# Mutating a minibinder against a bifunctional nuclease family protein

The target is a bifunctional nuclease family protein from Actinomycetota.

Target sequence: MLTVEVVGIRLELPANQPVLILRHQESARYLPLWIGTSEAAAISIALEGIAAPRPLTHDLLADVIKDLGATLASVSISELTDGVFFALLNFTSHDAISARPSDAVALAIRCGVPIFVNPEVMDAAGMEFSDTDDDSEEDEQEQLEQFRAFLEEINPEDF

Starting binder: RFREYFEELKEAIKAGDREGMREAGRNFIAAAKEFIREYDDDDELLREAYRILELFMLFAELFLR

Structure prediction before any mutation:
Amino acid sequence: MLTVEVVGIRLELPANQPVLILRHQESARYLPLWIGTSEAAAISIALEGIAAPRPLTHDLLADVIKDLGATLASVSISELTDGVFFALLNFTSHDAISARPSDAVALAIRCGVPIFVNPEVMDAAGMEFSDTDDDSEEDEQEQLEQFRAFLEEINPEDF
Amino acid sequence: RFREYFEELKEAIKAGDREGMREAGRNFIAAAKEFIREYDDDDELLREAYRILELFMLFAELFLR
């Protein structure tokens, strides 16, 4: 199992599709996971360390696990089958529970536990992040052009 | 400065202040659009603006829908 770090959430332009980015530094690869907006927001608020005035769903889930006497030890992204990613919640004294990767990651951040990726999943869906100037500059420039276009279109009153 | 708008958003979230969240978002977007018109060659600041915009959009989904 590969230990990964959460880089964060990106909104993939132009559709604003949320992408969860998990990085394995040792192999210079990342795993992009397209997830729902509400799960992406739950991950982002936890990464920013913001406490809502009432527990959000994943806060409540962590509280329930703890109050029922279980201890989450880790989460893993264990399988990619027919385009669907599967995750496991791994407990110290309970059988593993199947979960969506988005929910598993949101929970792992809140519980402060490691996130693992099956090497076969990383081999199948992982992407290299390059240190070469050519690749980095081309991707970065295209991304900045998309940022500029999106910001020019958005209306402050839409909030 | 874009970071101060994000700090306003964070305080509004902690307080459960939905109108404060909206005002922080409107102010941030107006500032970001003005920046693009004046300083179109500052890639690092543009990147920062987009990262903060992403957070505003995600948190609006959590708290304003």

All structures and changes in binding described here are computed predictions, not laboratory measurements.

## R51Q, L53I and M57E

Q: On the binder's third helix, R51 hydrogen-bonds to the backbone of target I9 and lies against the like-charged R10. Binder L53 touches target F150, and M57 touches target L11, N16 and F150. Do R51Q, L53I and M57E weaken the interaction?

A: Yes, the predicted interaction is much weaker, and the starting design remains the current lead. The candidate cannot be placed reliably on the target. A charge beside the nonpolar target L11 and F150 may be costly, but any of the mutations could contribute.

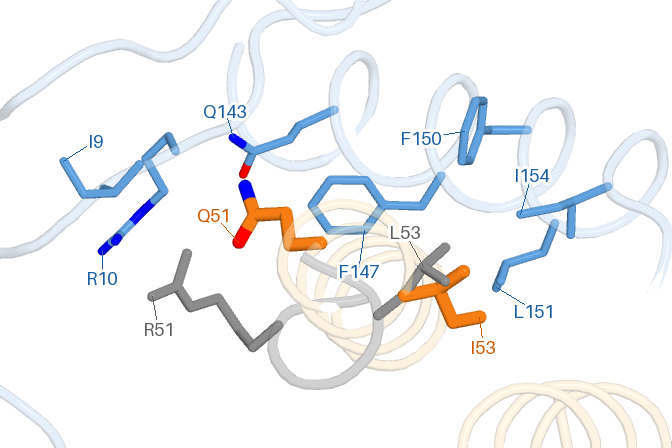
R51Q and L53I overlaid on the earlier pose, with old side chains gray, new ones orange and target residues, including I9, R10 and F150, blue. In every panel, a dashed line is a polar contact in that particular model; some don't hold up in repeat predictions, and the text doesn't count them.

## I13A, D40E and R47K

Q: Binder I13, on the first helix, rests on target I50. The loop residue D40 makes a backbone hydrogen bond to target R148, and R47, on the third helix, forms a salt bridge with target E140. Where does a candidate with I13A, D40E and R47K land relative to the current lead?

A: Far below it in the prediction, with no dependable binding geometry. Both charges are preserved, so altered side-chain reach or the loss of isoleucine's bulk may be responsible.

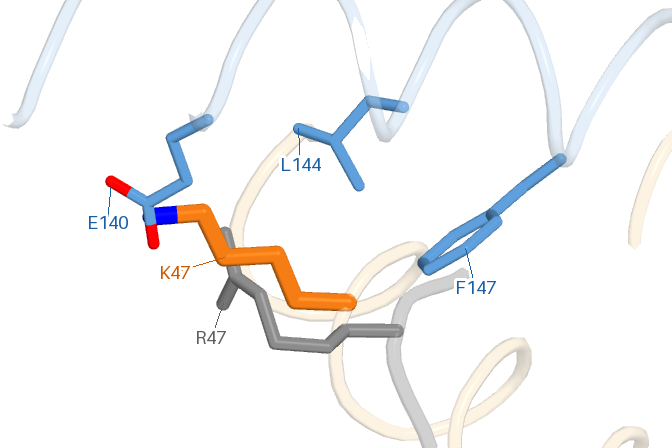
R47K overlaid on the earlier pose, beside target E140, L144 and F147.

## R26A, A32Y and L46F

Q: On the binder's second helix, R26 touches target P156 and E157, and A32 touches target L151. On the third, L46 meets target L144, F147 and R148. Do R26A, A32Y and L46F help or hurt?

A: They are predicted to hurt badly, leaving the binder's placement uncertain. The new aromatic rings may crowd the target helix, though the loss of arginine could also matter.

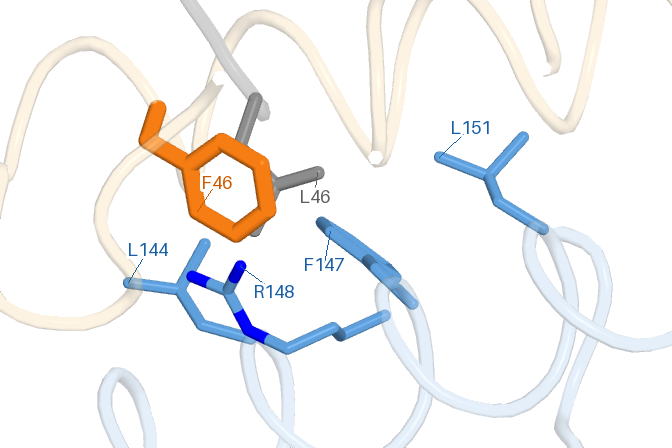
L46F overlaid on the earlier pose, with target L144, F147, R148 and L151.

## A32L

Q: A32L alone enlarges the binder alanine that sits against target L151. Is this candidate worse at binding than the current lead?

A: Yes, it is predicted to be far worse, and no trustworthy complex emerges. Together with the candidate containing A32Y, this suggests that position 32 has room for only a small side chain, even opposite a hydrophobic partner.

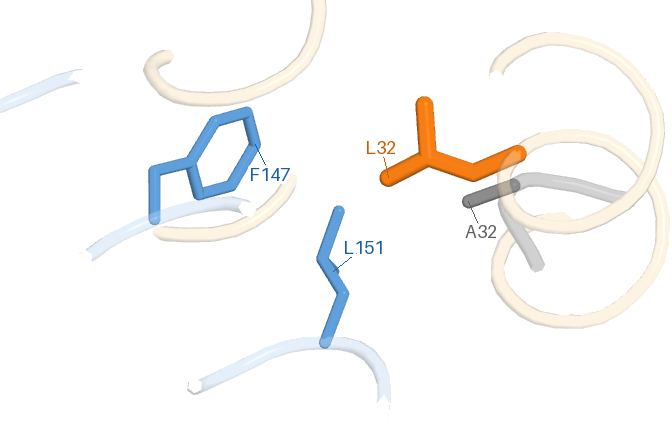
A32L with target F147 and L151.

## I13V, R22K and F56L

Q: Binder I13 contacts target I50, while R22 on the second helix and F56 on the third both contact target F159. Do I13V, R22K and F56L weaken the interaction?

A: Yes, the modelled interaction weakens greatly, and the new contacts are too uncertain to read. Each mutation keeps the residue's general character but shrinks it, so together they may leave gaps around target I50 and F159.

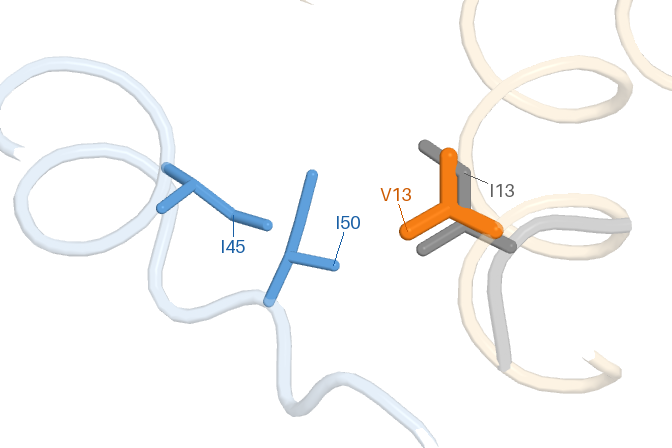
I13V with target I45 and I50.

## Y50W and M57L

Q: On the binder's third helix, Y50 hydrogen-bonds to the backbone of target L11 and touches L13 and F147. Binder M57 lies against target L11, N16 and F150. Where do Y50W and M57L put the candidate relative to the current lead?

A: Above it in predicted binding, so both mutations carry forward. W50 gives up the hydrogen bond but spans target L13, Q143, L144 and F147, while L57 keeps only target L11. Elsewhere, binder R26 gains a hydrogen bond to the backbone of target F159, and L53 reaches target I154. The larger ring's packing may outweigh the lost bond, although neither mutation is tested alone.

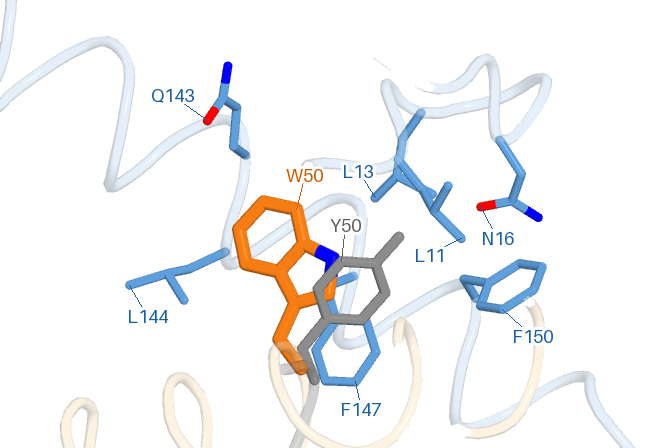
Y50W among target residues including L11, L13, Q143, L144 and F147.

## E61Y

Q: Binder E61, near the end of the third helix, touches target T37. Does E61Y help or hurt?

A: It hurts predicted binding severely. Tyrosine keeps target T37 and adds S38, so the contacts do not explain the drop.

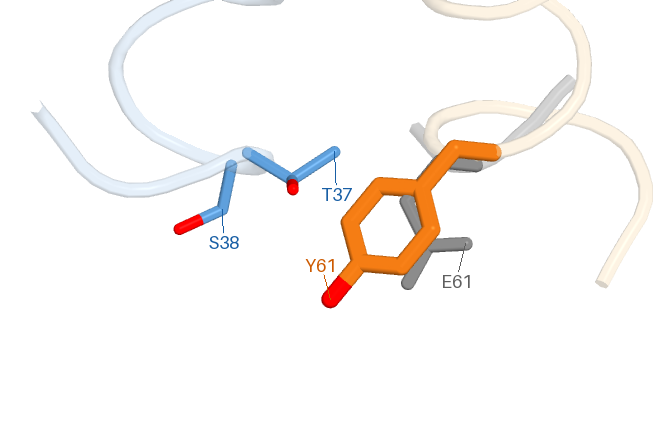
E61Y with target T37 and S38.

## K14Q and L62A

Q: Binder K14, on the first helix, only grazes target A51 and P53, while L62, on the third, sits against target A41 and I45. Is a candidate with K14Q and L62A worse at binding than the current lead?

A: Yes, it is predicted to be worse. Q14 rests on target I50, but A62 scarcely reaches target A41, and binder F63 loses target A52. Removing leucine's bulk from this nonpolar patch seems the likelier cause, though the pairing leaves that unproven.

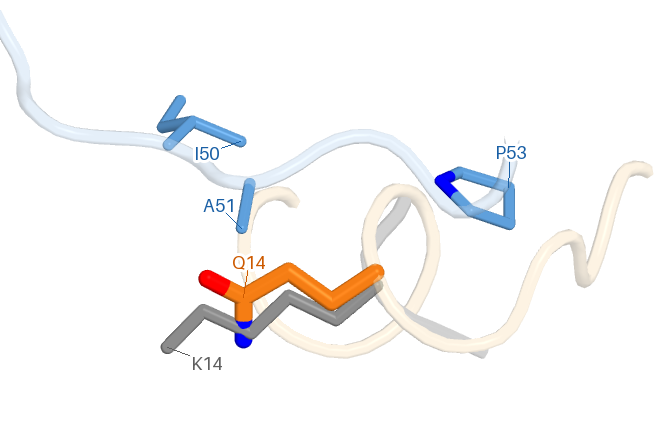
K14Q with target I50, A51 and P53.

## R1G

Q: R1, in the loop that begins the binder, makes no lasting contact with the target. Does R1G weaken the interaction?

A: No, the predicted interaction tightens, and this candidate becomes the current lead. Glycine makes no lasting contact either, so the interface offers no explanation.

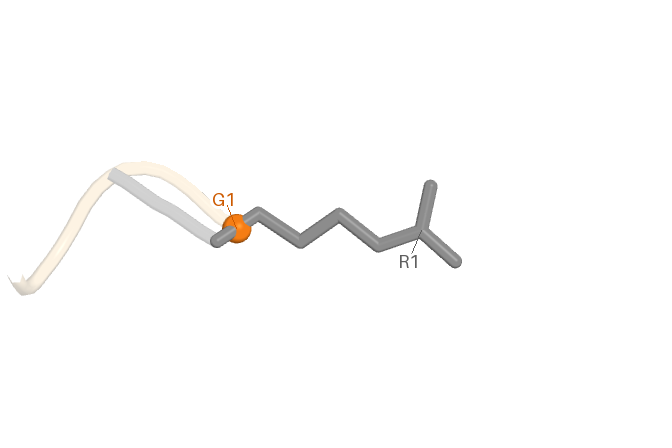
R1G, with no target residue close enough to draw.

## L46V, E54A and L58I

Q: Along the binder's third helix, L46 touches target L144, F147 and R148. E54 lies against target R10 and L11, with a salt bridge to the former and a hydrogen bond to the latter's backbone. L58 nestles among target I9, L11, A40 and A41. Where does a candidate with L46V, E54A and L58I land?

A: Far below the current lead in the prediction, without a credible docked arrangement. Alanine cannot make glutamate's side-chain bonds, and the beta-branched valine and isoleucine suit helices less well than leucine. Either effect could contribute.

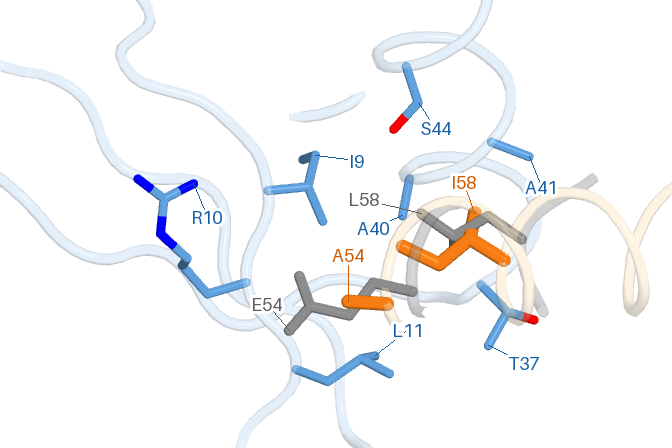
L58I and E54A with target residues including I9, R10, L11, A40 and A41.

## D40A

Q: D40, in the loop between the binder's second and third helices, makes a backbone hydrogen bond to target R148. Does D40A help or hurt?

A: It is predicted to hurt a great deal. The backbone bond survives and binder L57 gains target F159, so the contacts do not account for the loss. Aspartate may shape the loop or favorably place a negative charge near target R148. The candidate containing D40E also fares poorly, so charge alone may not suffice.

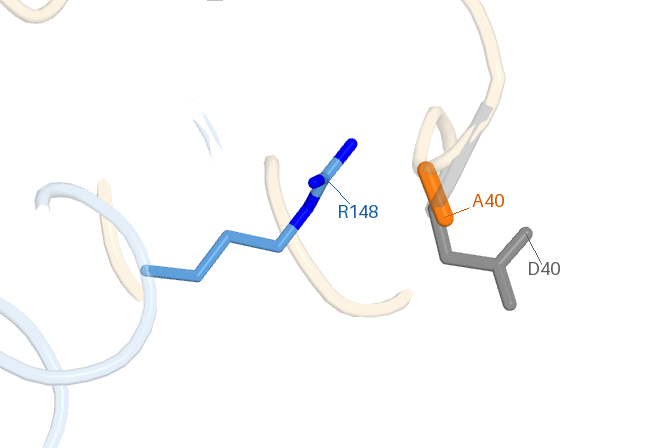
D40A with target R148.

## R26Y, L53M and L58R

Q: Binder R26 touches target P156, L53 touches target F147, F150 and I154, and L58 sits among target I9, L11, A40 and A41. Is a candidate with R26Y, L53M and L58R worse at binding than the current lead?

A: Yes, computed binding is far worse, and the binder's position is unresolved. A long, charged arginine in the nonpolar site around binder position 58 is a plausible cause, but its effect is not isolated.

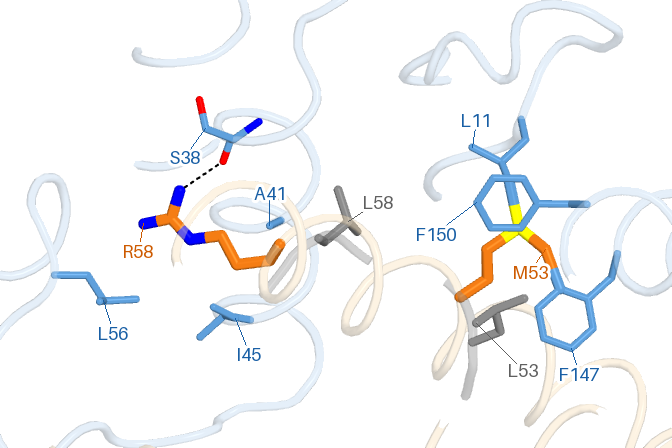
L58R and L53M with target residues including L11, A41, F147 and F150.

## E61Y with G1 in place

Q: The current lead now carries R1G, and its E61 still touches target T37. Does E61Y weaken the interaction in this setting?

A: No, the predicted interaction is essentially unaffected, and the current lead stays. Y61 again meets target T37 and S38, while binder A49 loses target F147. These contacts do not explain why the earlier penalty disappears, and tyrosine brings no gain in either setting.

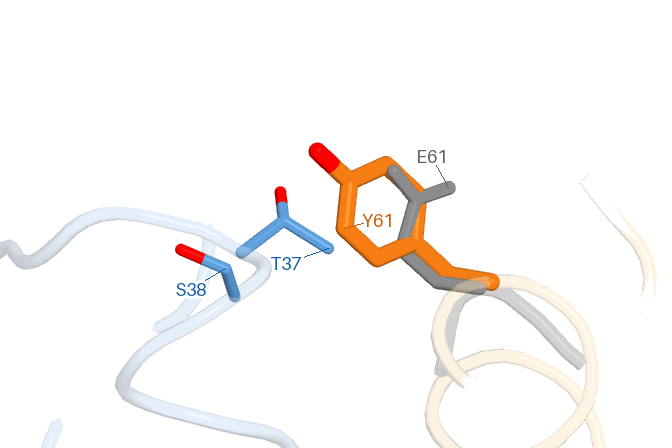
E61Y beside target T37 and S38.

## K14Q, I36V and E61H

Q: Binder K14 brushes target I50, A51 and P53. I36, on the second helix, contacts target L151 and E152, and E61 contacts target T37. Where do K14Q, I36V and E61H place the candidate relative to the current lead?

A: Above it in modelled binding, and all three carry forward. Q14 remains at the fringe, V36 rests on target R148 and L151, and H61 touches target T37 and S38, hydrogen-bonding to S38. That bond, which neither glutamate nor tyrosine makes here, may supply part of the gain.

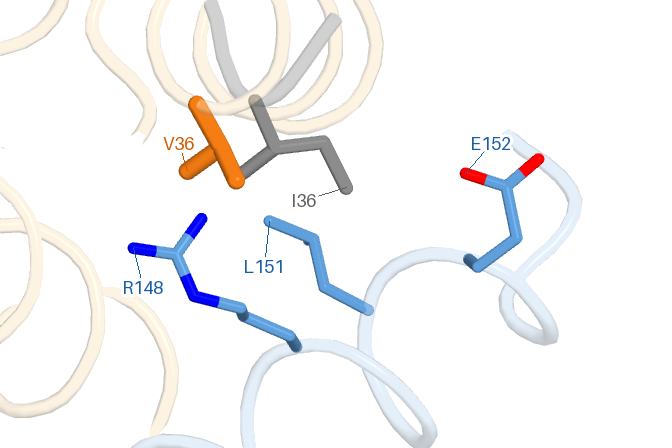
I36V with target R148, L151 and E152.

## H61E

Q: Binder H61 touches target T37 and hydrogen-bonds to S38. Does H61E, which restores glutamate while keeping Q14 and V36, help or hurt?

A: It hurts predicted binding, so histidine stays. E61 touches only target T37, and binder V36 loses target R148. This reversal isolates a contribution from histidine, probably through its bond to target S38, but does not tell us whether K14Q or I36V helps.

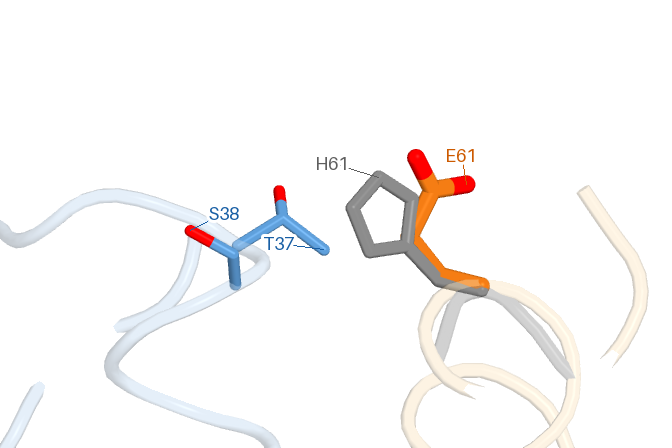
H61E with target T37 and S38.

## D43P, E54T and L55V

Q: On the binder's third helix, D43 hydrogen-bonds to target Q141 and touches L144. E54 lies against target R10 and L11 and bonds to the L11 backbone, while L55 touches target E48. Is a candidate with D43P, E54T and L55V worse at binding than the current lead?

A: Yes, it is expected to bind much less well. P43 only skims target L144, T54 touches target L11 without the hydrogen bond, and V55 hardly reaches target S44 and E48. Binder L46 loses target L144 and F147, and R47 loses target E140. Gains elsewhere, including a salt bridge from binder K10 to target E48, do not compensate. Shorter side chains and a rigid proline may loosen the third helix's seating on the target.

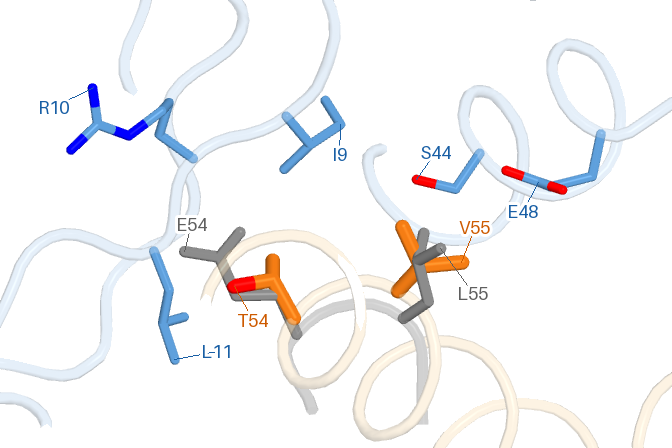
E54T and L55V with target I9, R10, L11, S44 and E48.

## The resulting design

The best design overall carries R1G, K14Q, I36V, Y50W, M57L and E61H. It is predicted to bind far better than the start, and its interface is modelled with confidence.

Final binder: GFREYFEELKEAIQAGDREGMREAGRNFIAAAKEFVREYDDDDELLREAWRILELFLLFAHLFLR

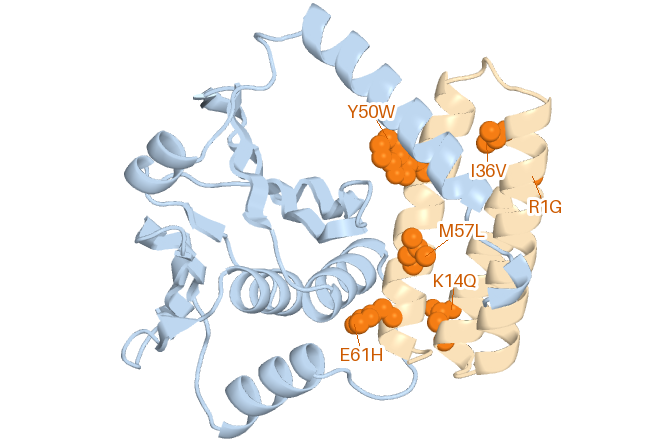
The whole final complex, with the target pale blue, the binder pale orange and side chains that differ from the start as orange spheres.

## What this target wants from a binder

The predictions favor nonpolar coverage of two target surfaces. Along target L144 to F159, binder I29, A32, V36, L46, W50 and L53 supply much of it, with a small residue preferred at 32 and tryptophan at 50 favored together with leucine at 57. Around target I9, L11, A41, I45 and I50, the coverage comes from the sizeable hydrophobic side chains of binder I13, L58, F59, L62 and F63.

Among the binder's polar positions, single mutations support aspartate at 40, near target R148, and histidine at 61, bonded to target S38. The favored design also keeps E54 bonded to the backbone of target L11 and R47 paired with target E140, though these are tested only in combinations. Glycine at binder position 1 is preferred for no evident reason.

The predictions disfavor bulk at binder position 32 and alanine at 40, and find no benefit in tyrosine at 61. With less certainty about the individual causes, they also disfavor combinations that put charge at 57 or 58, shorten E54, or trim hydrophobic side chains such as I13, L46, F56 and L62.